Researcher: What surface does the binder cover on this bacterial phospholipid/glycerol acyltransferase domain-containing protein?

The target sequence is: MKLLYSIGWNLSRALFRFYFGWRVQGAENVPLTGPLILASNHASFLDPPLVGSALPREINYMARDTLFRFPVIGWILREVNAVPVDREGGGAAGLKTILDRLLKGNGIILFPEGTRSRDGELQKARSGVGLTVIKSDAPVVPVRVFGTFEAFSRHHKIPRPGKRVAVKFGRPIDFTVLRAEAKSCSKPRLKEIYQEVADQVMANIARLEIS

The starting minibinder, 72 residues long, is: DDKEEIKKIFEELLKKRKELEKELRKKFGDSPSTKIAIEILKIFFALIFLFKLLDFENDGFSDKNVEKFLDS

This is the structural model for those sequences.
């Protein structure tokens, strides 16, 4: 691990262990090396570091590209594997950036819902996650976070101490058939495949439970 | 616009940290353990600031941006 990533990783684990109380299940399902898509529901500012600090490997996080203009902040973000992405998606630029990181053998966390939940409930997946799955050939691990809406949602100014959180990693989802079909289908069918993949990812997230 | 949002996040977190520092000094005095607690608060709020910077919401996965990707 890079030094600053490791510092953030250890501080995050201390926070989740001592300030909240956390449970991590299924981390052994996650490939330790190579390209990786972690597809997680999203309800809190805590979700990216909760998922990332639960794993013994580095992953990449999306961040607003404008933040990288600040010298010190930009350096910190790069050292913790933040990836600059245009806030409005700059047409296809955000999708291309994600695919580039996967092609380079990196792991990345994606939130198929696109935004943090306003009520803590699971939301419909957007087709762009299907595009990233189909175009990258990366293993896709569904991830479900629990309790983070109550702990530090968009409605809270600071994290609420003692609120228990959890993360569950599922087994990689098999997209062999849909990926094969995507190589030789019409453009309209390709868009349908993207949405079918996105829906399957979200269905797999929804089935994950803490035992 | 993003600059102002980041500034607001920083100022809100800084204000809350200063309030907690003041409460610690008031309750426990200027002891060595109070100084250690204040440094832990600084680290805590720096970590929370980082988490807010890593929060990313956009329309990047929308059908519109998928269309633009396929057309490029």
């Amino acid at each position: 691990m890079k030094l600053l990533y490791s510092i953030g990783w250890n501080l995050s684990r201390a926070l989740f262990r001592f300030y909240f109380g956390w449970r991590v299940q299924g981390a052994e399902n996650v490939p330790l090396t190579g390209p990786l898509i972690l597809a997680s529901n999203h309800a809190s500012f805590l979700d990216p570091p909760l998922v990332g600090s639960a794993l013994p490997r580095e992953i990449n996080y999306m961040a607003r590209d404008t933040l990288f203009r600040f010298p010190v902040i930009g350096w910190i973000l790069r050292e913790v594997n933040a990836v600059p992405v245009d806030r409005e998606g700059g047409g296809a630029a955000g999708l291309k950036t994600i695919l580039d990181r996967l092609l380079k053998g990196n792991g990345i966390i994606l939130f198929p819902e696109g935004t943090r939940s306003r009520d803590g409930e699971l939301q419909k997946a957007r087709s762009g996650v299907g595009l990233t799955v189909i175009k990258s050939d990366a293993p896709v691990v569904p991830v479900r976070v629990f309790g983070t809406f109550e702990a530090f949602s968009r409605h809270h100014k600071i994290p609420r101490p003692g609120k228990r959180v959890a993360v569950k990693f599922g087994r990689p989802i098999d997209f062999t058939v849909l990926r094969a079909e995507a190589k030789s289908c019409s453009k309209p069918r390709l868009k349908e495949i993207y949405q079918e993949v996105a829906d399957q990812v979200m269905a797999n997230i929804a089935r994950l439970e803490i035992s | 616009d993003d600059k102002e949002e980041i500034k607001k996040i920083f100022e809100e977190l800084l204000k809350k940290r200063k309030e907690l520092e003041k409460e610690l000094r008031k309750k426990f005095g200027d002891s060595p353990s109070t100084k250690i607690a204040i440094e832990i608060l600084k680290i805590f709020f720096a970590l929370i600031f980082l988490f807010k910077l890593l929060d990313f919401e956009n329309d990047g996965f929308s059908d519109k941006n998928v269309e633009k990707f396929l057309d490029s």

Modeller: It covers nonpolar patches on helices and strands, bordered by loops rich in arginine and lysine, using three helices and a loop of its own. Structures and outcomes here are all computed, with each effect judged from a predicted interface and nothing measured in a lab. Changed residues are the binder's, and the partners I name are the target's. Each design is compared with the reference, the best so far.

Researcher: Take E5H/L13M/I43K. Glu5 forms salt bridges with Arg64 and Arg87, Leu13 grazes Lys157, and Ile43 rests on Leu11.

Modeller: Predicted affinity is much lower. None of the new side chains holds a steady contact, and the binder's Asp2 loses Arg87. Giving up both charge pairing and nonpolar contact probably explains it.

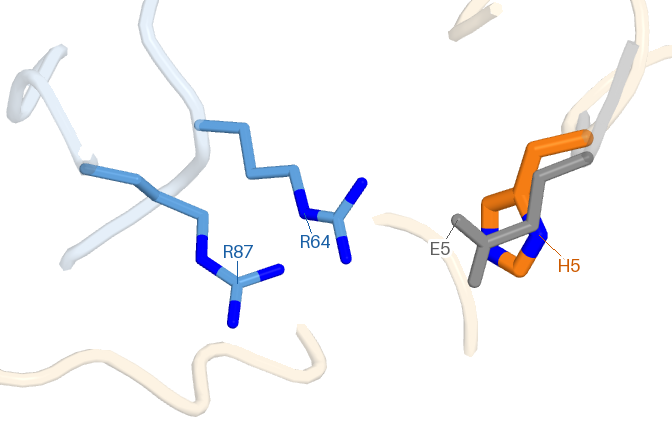
E5H beside target Arg64 and Arg87, with the old side chain gray, the new one orange and target residues blue. Throughout, dashed lines are the polar contacts of just the one model drawn; some don't hold up in repeat predictions, and the text doesn't count them.

Researcher: What about F56M/G60P/L70E? Phe56 lies against Met62, Ala63 and Val85, Gly60 skims Gly89 and Leu95, and Leu70 meets Lys187, Lys191 and Tyr194.

Modeller: This is predicted to boost binding, and it becomes the reference. Met56 lies along Arg64 and Leu67, Pro60 meets Val85, and Glu70 pairs with Lys135 and hydrogen-bonds to Tyr194. Proline may stiffen the loop while glutamate suits its basic surroundings, though their shares can't be separated.

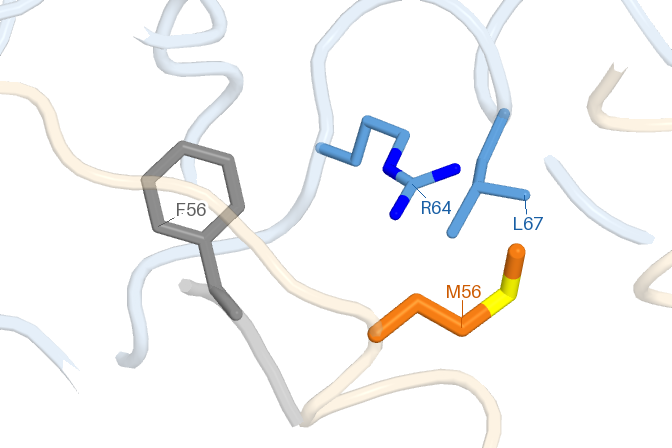
F56M near target Arg64 and Leu67, with the old binder laid onto the new pose.

Researcher: And I6V/E67S/F69Y? Ile6 contacts Leu67, Phe70 and Ile73, Glu67 brushes Lys191, and Phe69 sits among Ala92, Leu95, Lys96, Leu99 and Leu131.

Modeller: Predicted affinity is about the same, so the reference stays. Val6 hardly reaches its neighbors, Ser67 hydrogen-bonds to Lys191, and Tyr69 keeps the ring's contacts while adding Lys135. Small gains and losses may cancel.

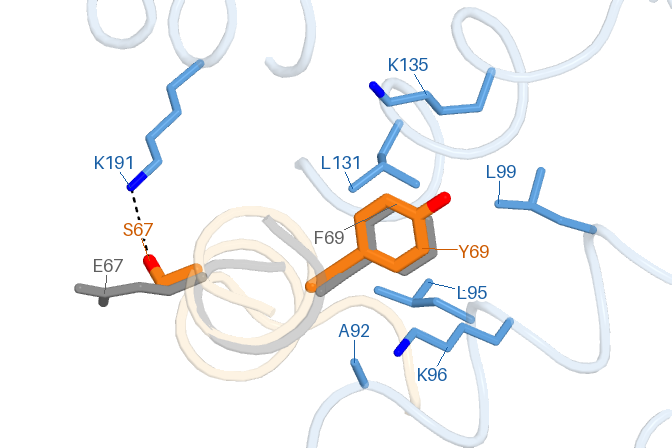
F69Y and E67S, with target Leu95, Leu99, Leu131, Lys135 and Lys191.

Researcher: In D2K/K3Q/K68H, Asp2 starts out paired with Arg64 and hydrogen-bonded to Thr66. Lys3 touches Phe70, and Lys68 touches Gly91.

Modeller: The predicted effect is negative. Gln3 and His68 keep those partners, but Lys2 merely leans on Thr66. Replacing an acid with a positive charge near arginine is the likeliest cost.

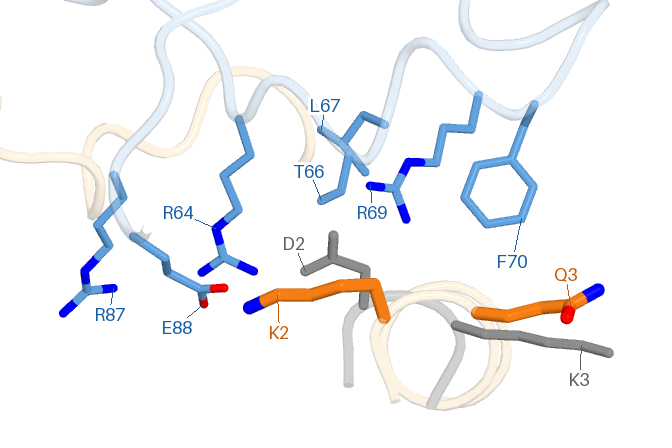
D2K and K3Q near target Arg64, Thr66, Phe70 and Arg87.

Researcher: How does L47Q/F61Y/E70D fare? Leu47 covers Leu11 and Leu15, Phe61 nestles among Met62, Leu95, Ile98, Leu110 and Val129, and Glu70 holds Lys135 and Tyr194.

Modeller: It is predicted to destabilize the complex. Gln47 hydrogen-bonds to Ser12 and the Leu11 backbone but leaves Leu15, and the shorter Asp70 trades its partners for Lys191. Tyr61 keeps its contacts, though its hydroxyl may be uncomfortable in that oily pocket. Any of these could contribute.

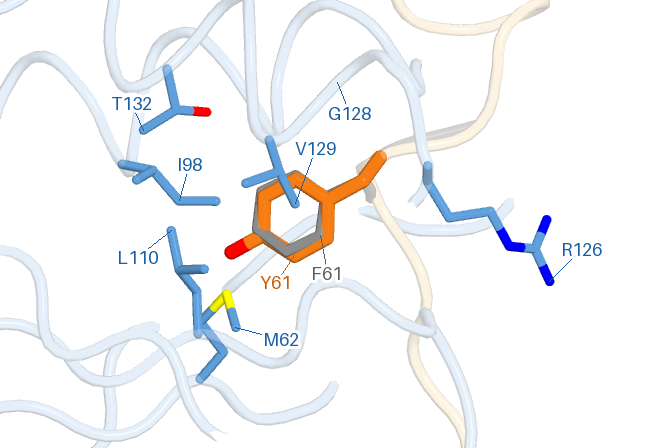
F61Y among target Met62, Ile98, Leu110 and Val129.

Researcher: Consider K52L/L54I/N58L. Lys52 lies on the target's Phe45 and Phe152, Leu54 on Leu77, and Asn58 on Val85.

Modeller: The predicted effect is neutral. Leu52 keeps both rings, suggesting that lysine serves here mainly through its carbon chain. Leu58 spreads onto Met62, Ala63, Arg64 and Arg87, while Ile54 makes only glancing contacts. Broader coverage brings no net gain.

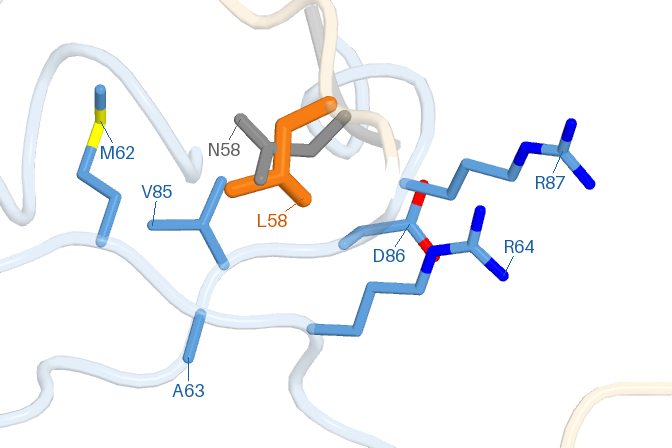
N58L with target Met62, Ala63, Arg64, Val85 and Arg87.

Researcher: What happens with L50F/K52P/F61S? Leu50 touches Val80, Lys52 spans those two rings, and Phe61 occupies its pocket.

Modeller: Binding is predicted to diminish sharply. Phe50 shifts to Ile76, and Pro52 loses Phe152. Ser61 retains the backbone hydrogen bond to Gly128 but leaves the pocket empty. That cavity and a proline within the second helix are both plausible causes.

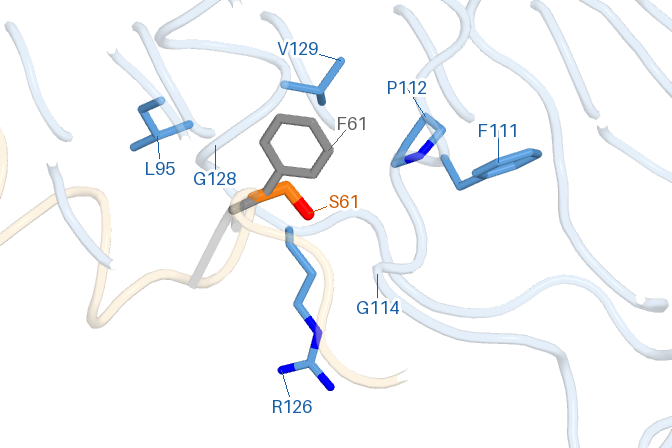
F61S near target Leu95, Arg126, Gly128 and Val129.

Researcher: And K52Y/L53Y/D55N? Alongside Lys52 on its rings, Leu53 contacts Ile73, and Asp55 hydrogen-bonds to His42 and forms a salt bridge with Arg116.

Modeller: The predicted effect is strongly negative. Tyr52 loses Phe152, and Tyr53 hydrogen-bonds to the backbone of Arg64, Thr66 and Leu67. Asn55 keeps His42 and gains the target's Phe45 and Pro48, without the salt bridge. The bulky tyrosines may disturb the fit, since the binder's Ile6 loses Phe70 and Ile73.

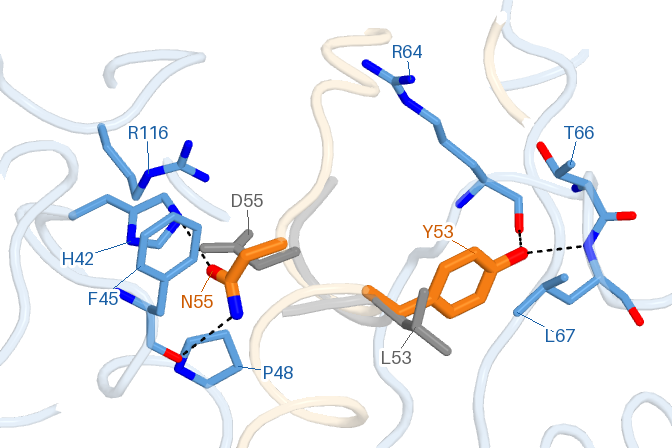
D55N and L53Y with target His42, Phe45, Arg64, Leu67 and Arg116.

Researcher: M56F/P60G/N65D restores two starting residues. Met56 currently meets Arg64 and Leu67, Pro60 meets Val85, and Asn65 hydrogen-bonds to the Gly91 backbone.

Modeller: Predicted affinity is lower. Phe56 returns to Met62, Ala63 and Val85, Gly60 makes only faint contacts, and Asp65 keeps Gly91. This hints that the methionine and proline pair helps, although the new charge at 65 could also matter.

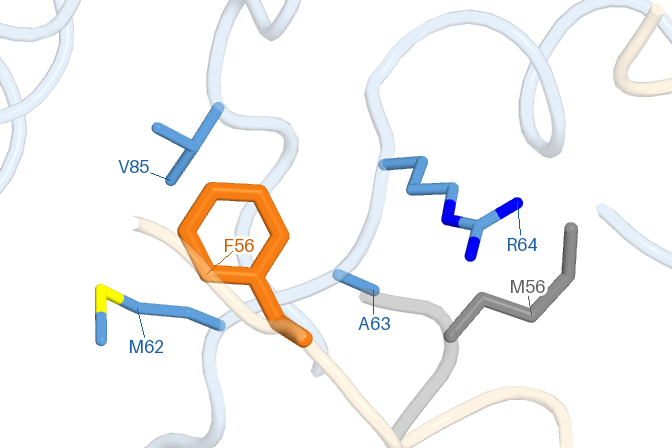
M56F near target Met62, Ala63, Arg64 and Val85, with the old binder laid onto the new pose.

Researcher: What of K16E/K35E/D55T? Lys16 rests on Ile158, Lys35 has no steady partner, and Asp55 engages His42 and Arg116.

Modeller: These changes are predicted to stabilize the complex, and this is now the reference. Thr55 gives up His42 and the salt bridge, keeps a backbone hydrogen bond to Arg116, and fits against the target's Phe45 and Pro48. Asn55 reached those too, so the contacts alone don't explain the gain. Glu16 stays on Ile158 and Glu35 remains free, but their negative charge may suit this basic surface.

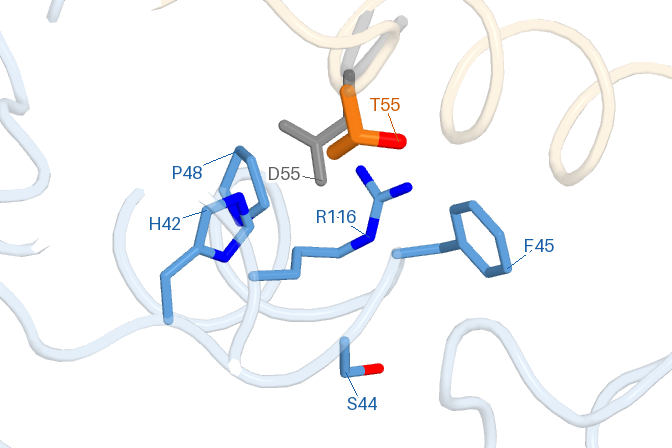
D55T with target His42, Phe45, Pro48 and Arg116.

Researcher: Take E16K/F45R/I48S. Glu16 and the binder's Phe45 both touch Ile158, while Ile48 contacts Phe152 and Pro159.

Modeller: Predicted affinity falls steeply. Lys16 keeps Ile158, but Arg45 finds no steady partner and Ser48 loses Pro159. The binder probably sheds useful nonpolar cover while adding positive charge near a basic loop.

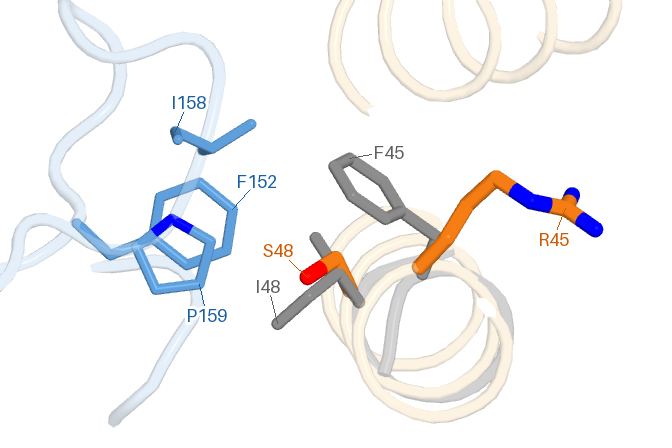
I48S and F45R beside target Phe152, Ile158 and Pro159.

Researcher: How about E16I/D63N/F69V? Glu16 lies on Ile158, Asp63 hydrogen-bonds to Ser127, and Phe69 fills its leucine-lined patch.

Modeller: That is predicted to diminish binding. Ile16 and Asn63 keep their partners, whereas Val69 no longer reaches Leu99 or Lys135. Valine seems too small, though removing two acids may contribute.

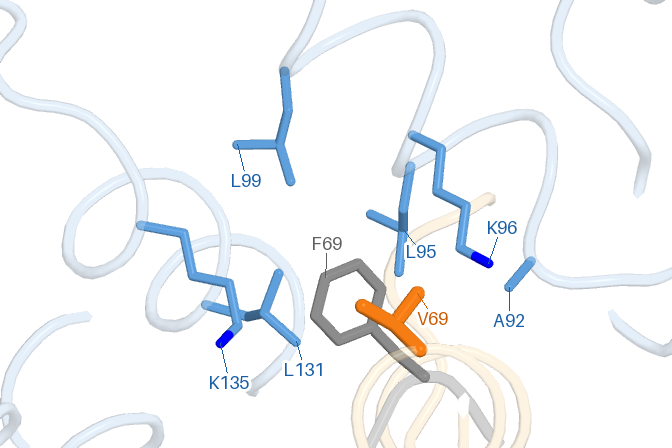
F69V among target Leu95, Leu99, Leu131 and Lys135.

Researcher: In S33L/K64E/D71N, none of the old residues has a steady target contact. What follows?

Modeller: Predicted affinity is essentially unchanged, and the reference stands. Leu33 and Glu64 stay unengaged, and Asn71 only brushes Lys187. These positions probably tolerate change because they contribute little to the interface.

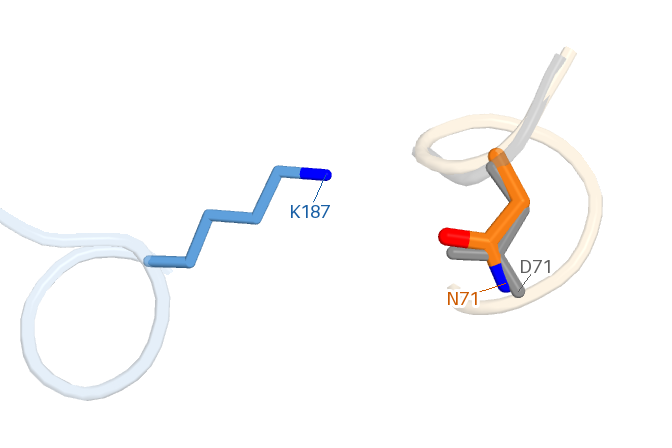
D71N near target Lys187.

Researcher: And M56W/F61R/S72A? Met56 lies along Arg64 and Leu67, Phe61 is in its pocket, and Ser72 hydrogen-bonds to Lys96.

Modeller: The complex is predicted to be greatly destabilized. Trp56 moves to Met62 and Phe111, and Ala72 loses Lys96. Arg61 abandons both the pocket and the Gly128 backbone bond, just grazing Glu88. Burying a charge among nonpolar residues is costly, which probably explains its exit.

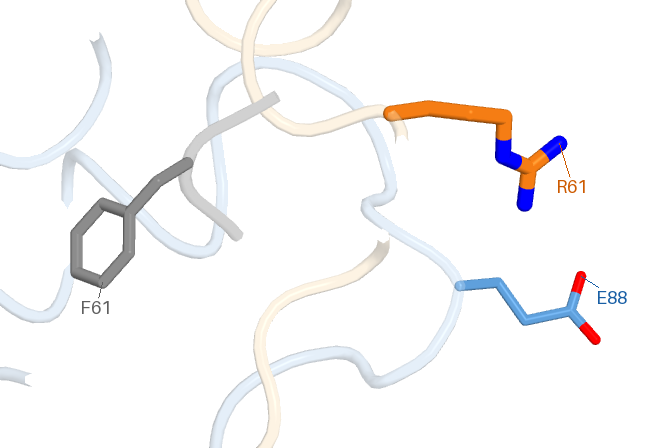
F61R with target Glu88, the old binder laid onto the new pose.

Researcher: What does D2Q/L54A/E70L do? Asp2 holds Arg64 and Thr66, Leu54 skims Tyr61, Met62, Leu77 and Ala82, and Glu70 holds Lys135 and Tyr194.

Modeller: Predicted affinity is far lower. Gln2 and Ala54 scarcely reach the target, and Leu70 returns to Lys187, Lys191 and Tyr194 without polar bonds. Losing salt bridges at both ends of the binder is a likely cause, and alanine may leave a gap.

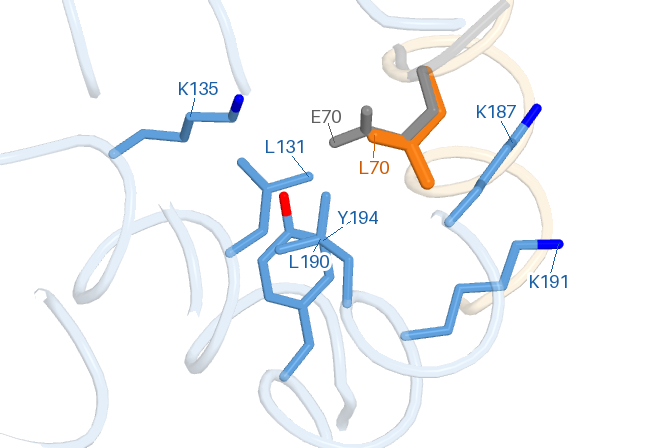
E70L near target Lys135, Lys187, Lys191 and Tyr194.

Researcher: Consider D2N/L50T/E57H. Asp2 pairs with Arg64, Leu50 touches Val80, and Glu57 forms salt bridges with Arg116 and Arg154.

Modeller: Here the predicted effect is negative. Asn2 still hydrogen-bonds to Arg64 and Thr66, Thr50 loses contact, and His57 turns toward Met62, Ala63 and Val85. The new contacts apparently cannot make up for the lost charge pairs and leucine.

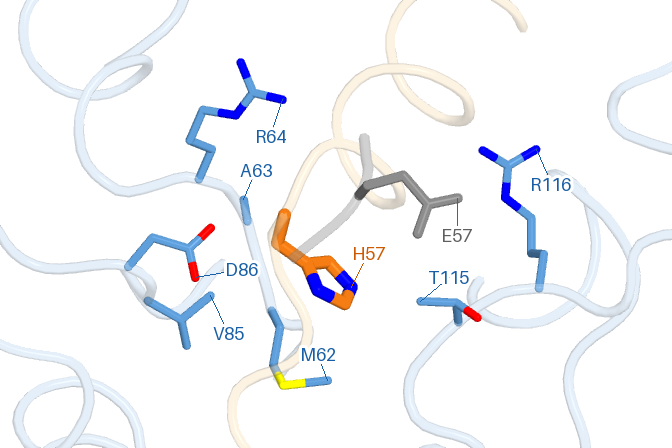
E57H with target Met62, Ala63, Val85 and Arg116.

Researcher: And L13Y/E16Q/N65K? Leu13 grazes Lys157, Glu16 rests on Ile158, and Asn65 sits against Gly91.

Modeller: This is predicted to diminish binding greatly. Tyr13 and Lys65 hydrogen-bond to the backbones of Lys157 and Gly91, respectively, while Gln16 and the binder's Phe45 slip from Ile158. The more positive charge may hurt, but the contacts don't fully explain so large a drop.

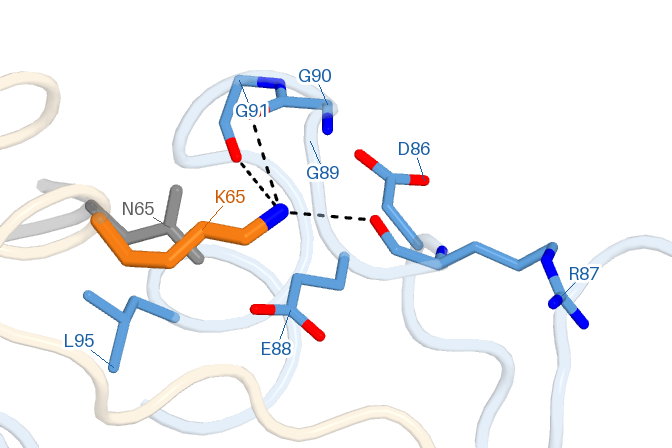
N65K near target Arg87, Glu88 and Gly91.

Researcher: Which design is best overall?

Modeller: The one combining F56M/G60P/L70E with K16E/K35E/D55T. Its predicted affinity is far higher than the starting design's, and its interface is modelled with confidence.

Its sequence is: DDKEEIKKIFEELLKERKELEKELRKKFGDSPSTEIAIEILKIFFALIFLFKLLTMENDPFSDKNVEKFEDS

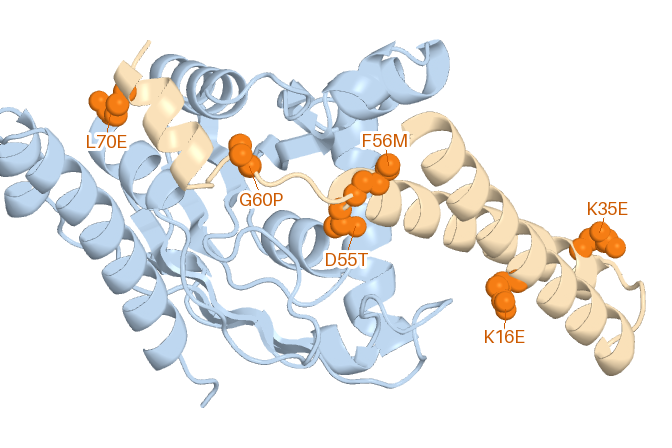
The final complex, with the target pale blue, the binder pale orange and side chains differing from the start as orange spheres.

Researcher: What does this target want from a binder?

Modeller: The predictions favor nonpolar anchors bordered by acids, though grouped changes make each residue's role an inference. On the binder, they favor phenylalanine at 61 for the pocket around the target's Ile98 and Leu110, and an aromatic ring at 69 against Leu99. The second helix needs nonpolar side chains at 43, 44, 45, 47, 48, 50 and 51, followed by compact Thr55 and a loop carrying Met56 and Pro60. Acids at 2, 5, 57 and 70 meet the target's Arg64, Arg116, Arg154 and Lys135.

The predictions argue against emptying or charging the pocket, putting polar residues on the second helix's nonpolar face, inserting proline into that helix, and replacing those acids. Extra hydrogen bonds alone are not expected to repay such losses.